# Mutating a nanobody against a TfoX N-terminal domain protein

The target is a TfoX N-terminal domain protein from Eubacteriales.

Target sequence: MASHPDFVNYVAEQLRDAGAIRSRKMFGEYGLYCDDLFFSVICNDQFFVKVTPQGEAAFPNLPKAPPYQGAKDYIWVENVDDRDSMTALTRLTCLALQEKSQKRRK

Starting nanobody, numbered sequentially along the chain: QVQLQESGGGLVQPGGSLRLSCAASGSIFSRLEMGWYRQVPGKERELVATITSGGTTDFADSARGRFTISRGNAKNTVYLQMNNLKPEDTAVYYCWSIGGPDDDLETWGQGTQVTVSS

Modelled complex:
Amino acid sequence: MASHPDFVNYVAEQLRDAGAIRSRKMFGEYGLYCDDLFFSVICNDQFFVKVTPQGEAAFPNLPKAPPYQGAKDYIWVENVDDRDSMTALTRLTCLALQEKSQKRRK
Amino acid sequence: QVQLQESGGGLVQPGGSLRLSCAASGSIFSRLEMGWYRQVPGKERELVATITSGGTTDFADSARGRFTISRGNAKNTVYLQMNNLKPEDTAVYYCWSIGGPDDDLETWGQGTQVTVSS
Repeated sequence: MASHPDFVNYVAEQLRDAGAIRSRKMFGEYGLYCDDLFFSVICNDQFFVKVTPQGEAAFPNLPKAPPYQGAKDYIWVENVDDRDSMTALTRLTCLALQEKSQKRRK
Repeated sequence: QVQLQESGGGLVQPGGSLRLSCAASGSIFSRLEMGWYRQVPGKERELVATITSGGTTDFADSARGRFTISRGNAKNTVYLQMNNLKPEDTAVYYCWSIGGPDDDLETWGQGTQVTVSS
């Protein structure tokens, strides 16, 4: 089952204060980017954010689940009306992912 | 880190076929989500086809029914079979992946040119 574009747009709008939010179609669903950094997938009208140590530490009570069959676990953000929490998680996740990318050295 | 190398592009007449290959290295291939995007100069990259690590496929409307995507685990390669090619399929085709050992990052190949010319 694919996600509705209206849901994707709603989540992107909720995250407008986290950075420049962009979506891209992926395997029948959507990936989300913040400032050109891939951090999230939206599957079956549900918002999933990549697991990072910083995100887990800040939101230890959010559940983890695979967004689709065969995927690794993501943090499952069930309450997409809580803009402050969504924004905070997104900022922490993108900072962690950006830091990891810089340390990897091409 | 994942590295992707495309091959199989070239010049073909309308109605013809090409098979693109994308060899992946630096990761456990069976864990990669992979796909193909294409780009025409002056436009953004657009989805062509994707295949999950579990083998589920999806296609853009422009490709559905003409293109197929498959995985060759023995060669760590994803294939895009393009049939009944049209001039509007002319583009640089990019292999794409996520889910490697550092699965926080997506990876793009260098691109391979496909030209469909009458």

All structures and binding effects here are computed predictions, and experiments might show something different.

## 1. I98E

The starting nanobody is our first template, the design a mutant is built on and compared with. Its I98, in CDR3, rests against the target's F27 and F38. Should the binder carry I98E, its affinity is predicted to fall.

No reliable pose emerges, and the template stays. With nothing else changed, a charged side chain seems a poor substitute for a hydrophobic one beside these aromatic rings.

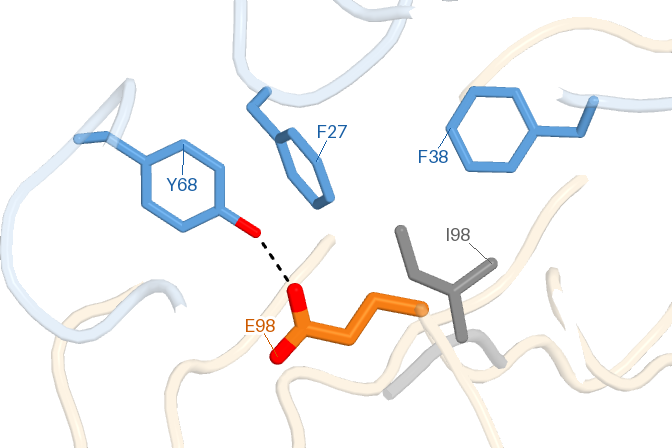
I98E near target F27, F38 and Y68, with the old side chain gray, the new one orange and target residues blue. Here and below, any dashes link polar atoms that lie close in one sampled model; a bond that most other predictions lack is treated as absent in the text.

## 2. D58E/D104N/L105Y

In CDR2, D58 touches target F27 and G28 and hydrogen-bonds to the G28 backbone. In CDR3, D104 forms a salt bridge with target K100 and a hydrogen bond from its own backbone to target K50, while L105 lies against target S101 and R104. The predicted effect of D58E/D104N/L105Y on binding is negative.

The mutant cannot be placed with confidence and is dropped. The lost charge at 104 or the added bulk at 105 could be responsible, but the three mutations cannot be separated.

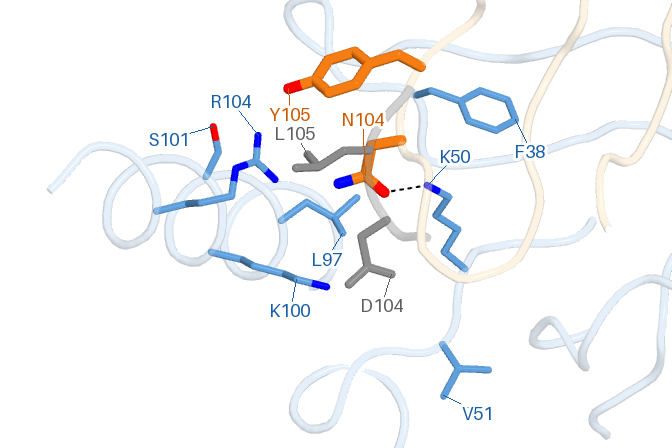
D104N and L105Y, with target residues including K50, K100, S101 and R104.

## 3. D102F

The binder's D102, in CDR3, only grazes target K100. Bearing the D102F substitution, the binder is expected to bind less strongly.

Its pose is uncertain, and D102 stays. So faint a contact explains little, though an aromatic ring may suit this lysine's surroundings less well than an acid.

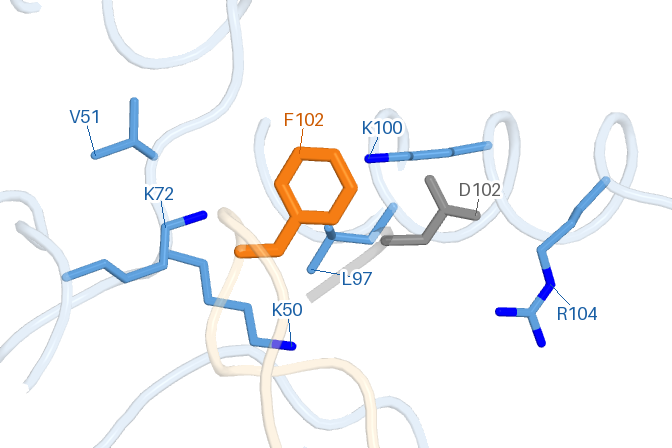
D102F laid onto the template's pose, with target residues including K50, K72, K100 and R104.

## 4. D103Q

Next along CDR3, D103 makes marginal contact with target K72. With D103Q, the binder's computed affinity falls.

No dependable pose results, so the template is unchanged. Glutamine is polar but neutral, and the loop may need negative charge near the target's basic residues even without a close contact.

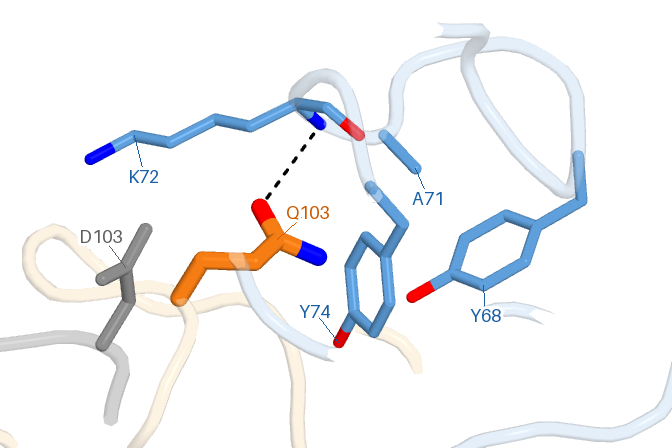
D103Q with target Y68, A71, K72 and Y74.

## 5. D104S

This mutation acts on CDR3's D104 alone, with its salt bridge to target K100 and its backbone hydrogen bond to target K50. The modelled effect of D104S on binding is negative.

The complex is unresolved, and the aspartate is kept. Serine has the same backbone groups but cannot form a salt bridge, which suggests that the carboxylate matters.

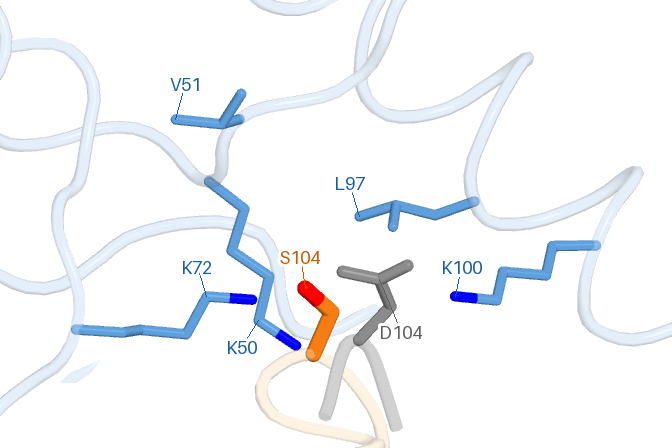
D104S laid onto the template's pose, with target residues including K50, K72 and K100.

## 6. M34I/D58N/I98E

The binder's M34, in CDR1, has no persistent contact with the target. Its D58 sits against target F27 and G28, bonding to the G28 backbone, and I98 meets target F27 and F38. Bearing M34I/D58N/I98E, the binder is predicted to bind far more strongly, and this mutant becomes the template.

The pose shifts. E98 lies against target F38 and Y74, forms a salt bridge with K72, hydrogen-bonds to Y74 and bonds to K50 through its own backbone. N58 keeps F27 but lets go of G28, and I34 still makes no lasting contact.

Elsewhere, the binder's framework Y37 trades its hydrogen bond to the target's K25 backbone for one to R24, and framework L47 gains contact with target M26 and F27. In CDR2, T50 loses its bond to the target's F27 backbone, and T52 leaves that residue.

I98E alone was predicted to weaken binding, so context matters. One or both companion mutations may favor a pose in which the glutamate finds polar partners, but no single mutation can take the credit.

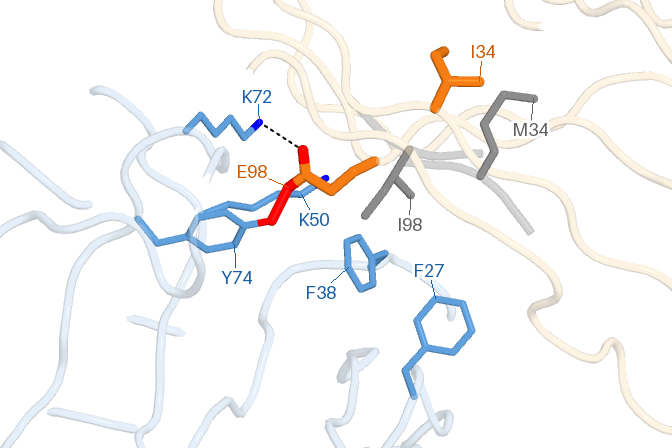
I98E and M34I with target F27, F38, K50, K72 and Y74.

## 7. L105T

In the new template, CDR3's L105 nestles against the target's helical residues L97, K100, S101 and R104. Should the binder carry L105T, its affinity is expected to fall sharply.

No trustworthy pose is found, and leucine stays. Threonine is shorter, more polar and branched next to the backbone, so it probably cannot cover the same surface.

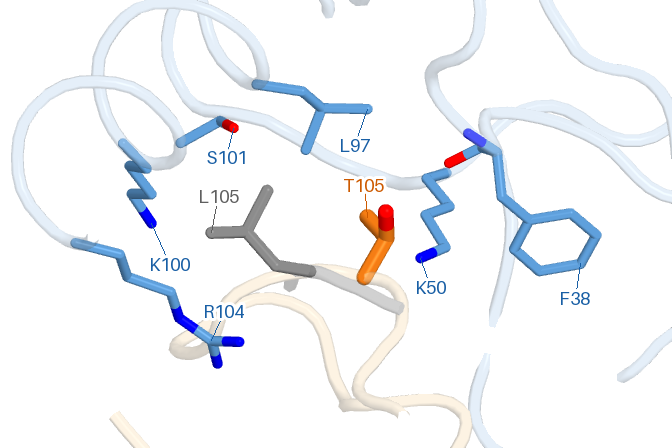
L105T laid onto the template's pose, with target residues including L97, K100, S101 and R104.

## 8. T56K/D104L/L105F

CDR2's T56 brushes target Q69 and G70. The binder's D104 now forms its salt bridge with target K72, while touching K50 and bonding to it through its backbone; L105 lies on the target helix. The computed effect of T56K/D104L/L105F on binding is strongly negative.

The mutant has no settled pose and is set aside. It removes a salt bridge, enlarges a closely fitted side chain and adds positive charge against a lysine-rich site, any of which might contribute.

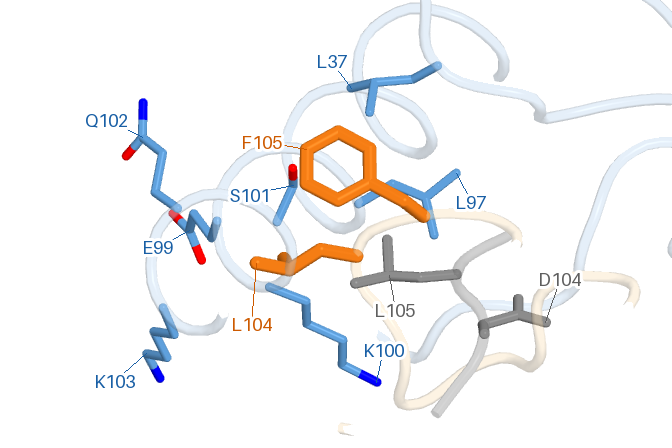
D104L and L105F laid onto the template's pose, with target residues including L97, K100 and S101.

## 9. D103Q/D104L/E106D

These three CDR3 acids each form a salt bridge: D103 with target R104, D104 with target K72 and E106 with target R24. E106 also hydrogen-bonds to target Y33 and rests on Y33 and F38. Bearing D103Q/D104L/E106D, the binder is predicted to bind much less strongly.

Its placement is unreliable, and the template stands. Two charges disappear and the third moves onto a shorter side chain, plausibly disrupting the loop's charge pairing, though each mutation's share is unknown.

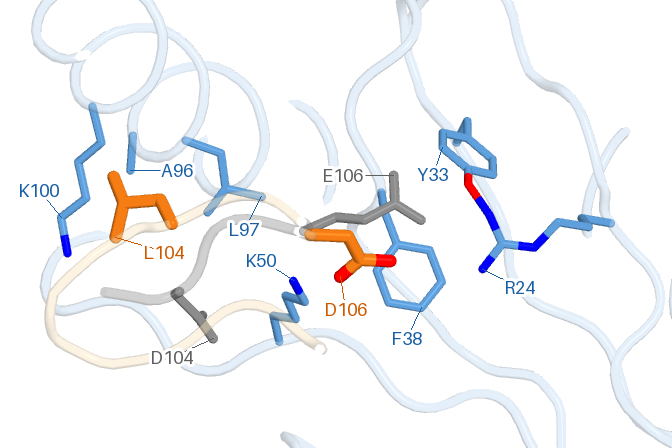
D104L and E106D laid onto the template's pose, with target residues including R24, Y33, F38 and K50.

## 10. T56L/D102S/T107V

The binder's T56 skims target Q69 and G70, and D102 skims target K100. At the end of CDR3, T107 hydrogen-bonds to target R104. With T56L/D102S/T107V, modelled affinity falls steeply.

No convincing complex forms, and none of the mutations is kept. Valine resembles threonine in shape but lacks its hydroxyl, so a lost hydrogen bond is one possible cause, alongside the changes at 56 and 102.

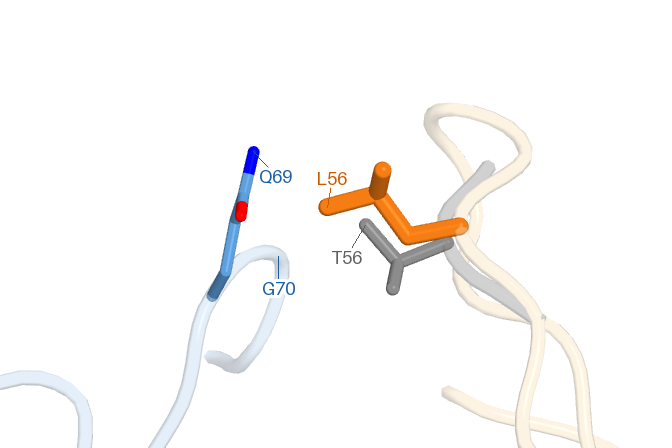
T56L laid onto the template's pose, with target Q69 and G70.

## 11. G100T/D102E/L105T

Within CDR3, G100 lightly touches target K72, D102 lightly touches target K100, and L105 fits against the target helix. The predicted effect of G100T/D102E/L105T on binding is strongly negative.

The pose is undetermined, and the template remains. L105T caused a large predicted loss by itself and could account for this one, so we learn little about the other two mutations.

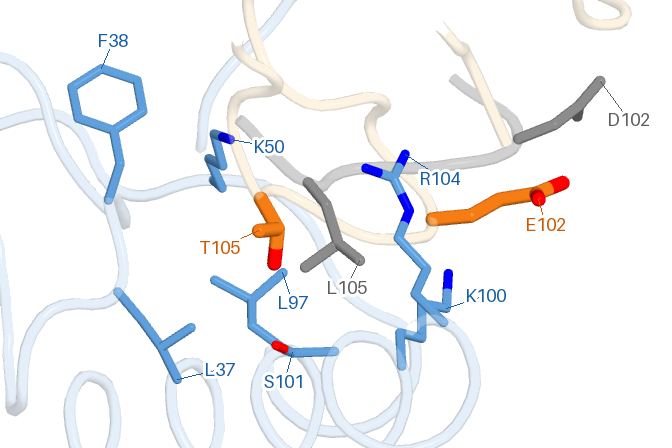
L105T and D102E laid onto the template's pose, with target residues including L97, K100, S101 and R104.

## 12. T56L/N58Y/L105D

In CDR2, T56 sits at the edge of target Q69 and G70, and N58 leans on target F27. CDR3's L105 covers target L97, K100, S101 and R104. Bearing T56L/N58Y/L105D, the binder is expected to bind far less strongly.

No credible pose emerges, and the mutant is discarded. An acid might seem a natural partner for K100 and R104, but aspartate gives up leucine's nonpolar surface. That is a plausible cost, although the CDR2 mutations may also contribute.

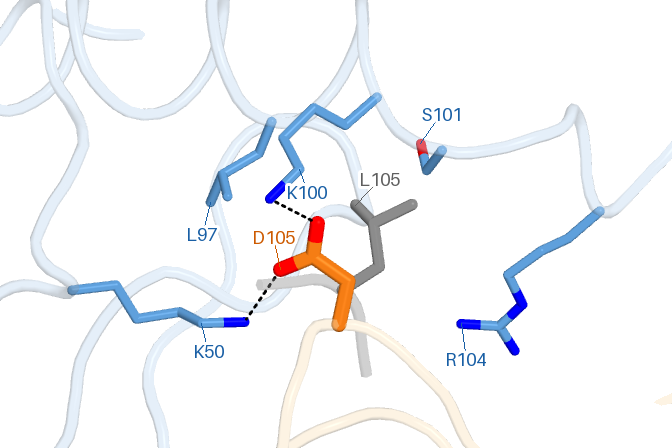
L105D with target K50, L97, K100, S101 and R104.

## 13. D102E

Here the only change is at CDR3's D102, on the fringe of target K100. Should the binder carry D102E, its affinity is predicted to rise. This mutant becomes the template.

E102 still only grazes K100, but the neighboring binder residue D103 now rests against that lysine. Glutamate keeps the charge that D102F and D102S remove, and its extra length may let the loop settle differently. Its own contacts do not explain the gain.

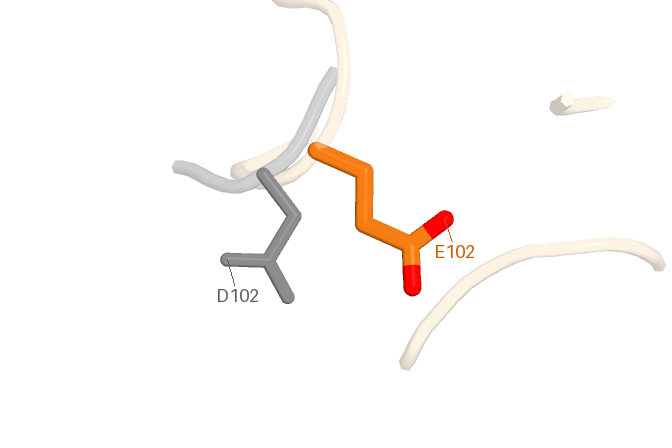
D102E, with no target residue close enough to be drawn.

## 14. G99V

CDR3's G99 hydrogen-bonds through its backbone to target K72. The modelled effect of G99V on binding is strongly negative.

The mutant cannot be positioned reliably, so glycine stays. Glycine allows tight approaches and backbone angles that valine does not, and the loop may depend on that freedom.

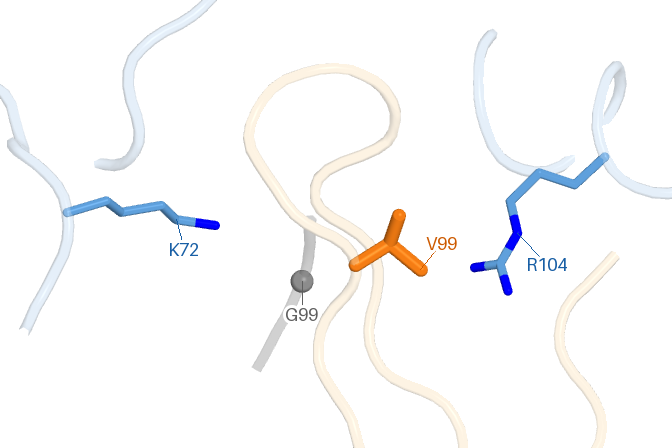
G99V with target K72 and R104.

## 15. L105I

This mutation swaps the binder's L105, seated on target L97, K100, S101 and R104, for its isomer. Bearing L105I, the binder is predicted to bind much less strongly.

The pose is again uncertain, and leucine is retained. Isoleucine is similarly hydrophobic but, like threonine, branches next to the backbone. Shape therefore appears to matter here as well as hydrophobicity.

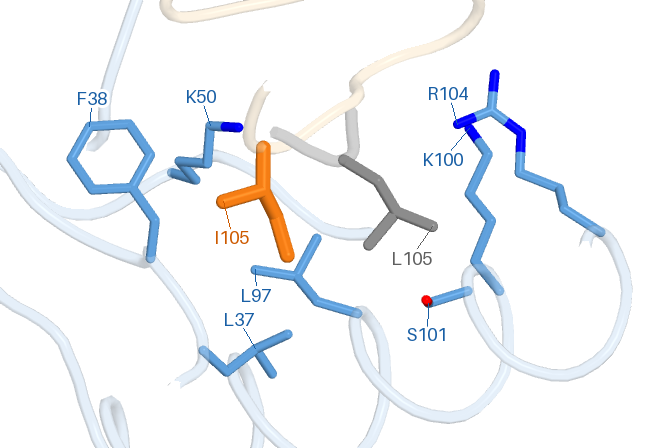
L105I with target residues including F38, L97, K100, S101 and R104.

## 16. T52I/S53Y/D103A

In CDR2, T52 lies against target Y68 and G70 and hydrogen-bonds to the G70 backbone, while S53 just reaches G70. CDR3's D103 touches target K100 and forms a salt bridge with target R104. With T52I/S53Y/D103A, computed affinity drops sharply.

No clear pose is obtained, and the template is unchanged. The mutant loses a hydroxyl at 52 and a charge at 103 while adding bulk beside a target loop, and any of these could be costly.

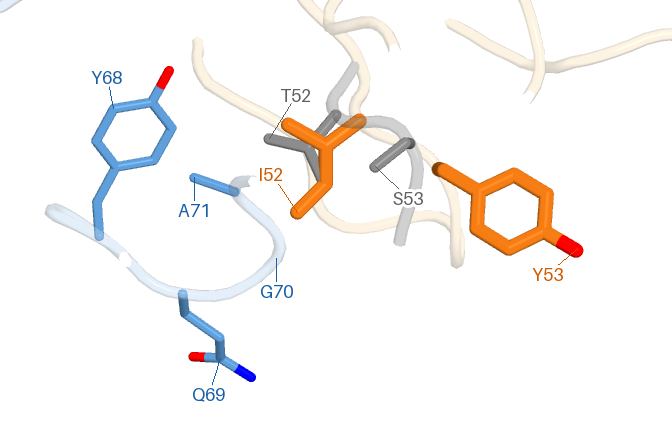
T52I and S53Y laid onto the template's pose, with target Y68, Q69, G70 and A71.

## 17. W96Y/E98Y/D104A

At the base of CDR3, W96 rests on target M26. In this template, the binder's E98 and D104 both form salt bridges with target K50 and K72, and E98 also meets target F38 and Y74. The expected effect of W96Y/E98Y/D104A on binding is strongly negative.

The mutant finds no well-defined pose and is dropped. Removing both acids from the lysine pair is a likely cause, though the smaller ring at 96 may add to it.

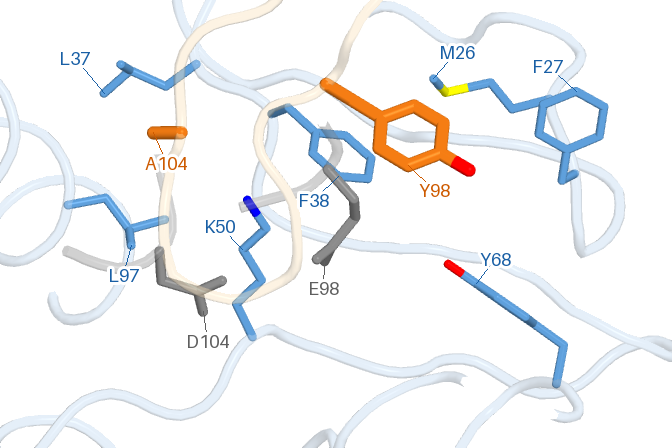
E98Y and D104A with target residues including M26, F27, F38 and K50.

## 18. D104S

This mutation is now made in a template where the binder's D104 pairs with target K50 and K72 and keeps its backbone bond to K50. Bearing D104S, the binder is predicted to bind far less strongly.

No reliable complex results, and aspartate stays. Serine scores a predicted loss in both the original and the shifted pose, suggesting that this position needs its charge even when its lysine partners change.

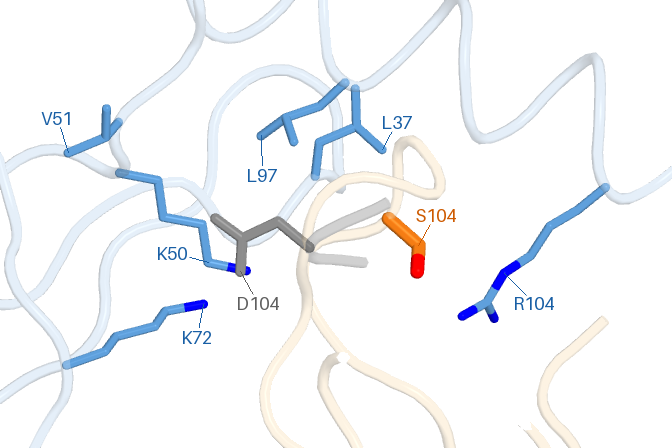
D104S laid onto the template's pose, with target residues including K50, V51 and K72.

## 19. E98L

The binder's E98 bridges target K50 and K72, bonds to K50 through its backbone, hydrogen-bonds to Y74 and lies against F38. Should the binder carry E98L, its affinity is expected to fall greatly.

The pose is unresolved, and glutamate is kept. Leucine could touch F38 but cannot replace the side chain's polar bonds. Although the starting pose accommodates isoleucine here, the shifted one seems to rely on an acid.

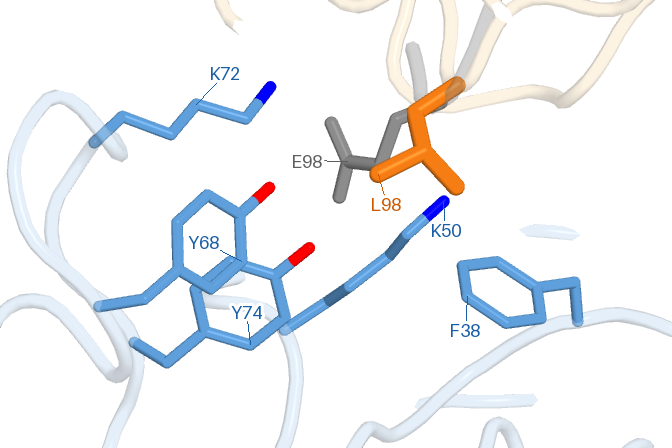
E98L with target F38, K50, Y68, K72 and Y74.

## What this target wants from a binder

The best design is the last template, carrying M34I/D58N/I98E/D102E. It is predicted to bind far more strongly than the starting nanobody, with moderate confidence in the modelled interface.

Final sequence: QVQLQESGGGLVQPGGSLRLSCAASGSIFSRLEIGWYRQVPGKERELVATITSGGTTNFADSARGRFTISRGNAKNTVYLQMNNLKPEDTAVYYCWSEGGPEDDLETWGQGTQVTVSS

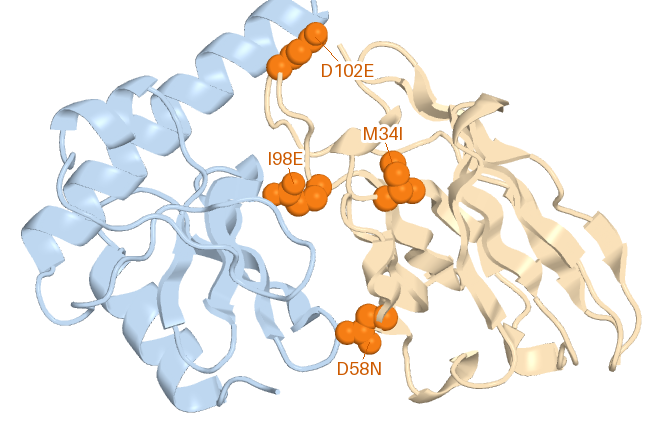
The final complex, with the target pale blue, the binder pale orange and the side chains that differ from the start as orange spheres.

The predictions favor an acidic CDR3 facing the target's basic residues. The binder's E98 and D104 pair with target K50 and K72, D103 with R104, and E106 with R24. E98 is favored only in the background containing M34I/D58N, while at 102 glutamate is preferred to aspartate despite little direct contact.

They also favor an exact fit in that loop: leucine at 105 against the target helix, and glycine at 99 beside target K72.

Around this core, the binder's L47, T50, N58 and W96 cover the target's M26 and F27. Its E33, T52, G54 and T56 hydrogen-bond to the target loop from Y68 to G70, while Y37 bonds to target R24 and T107 to target R104. These supporting positions are not tested singly, so their side-chain preferences are less certain.

The predictions argue against neutralizing the CDR3 acids, putting valine in place of G99, or replacing L105, even with isoleucine.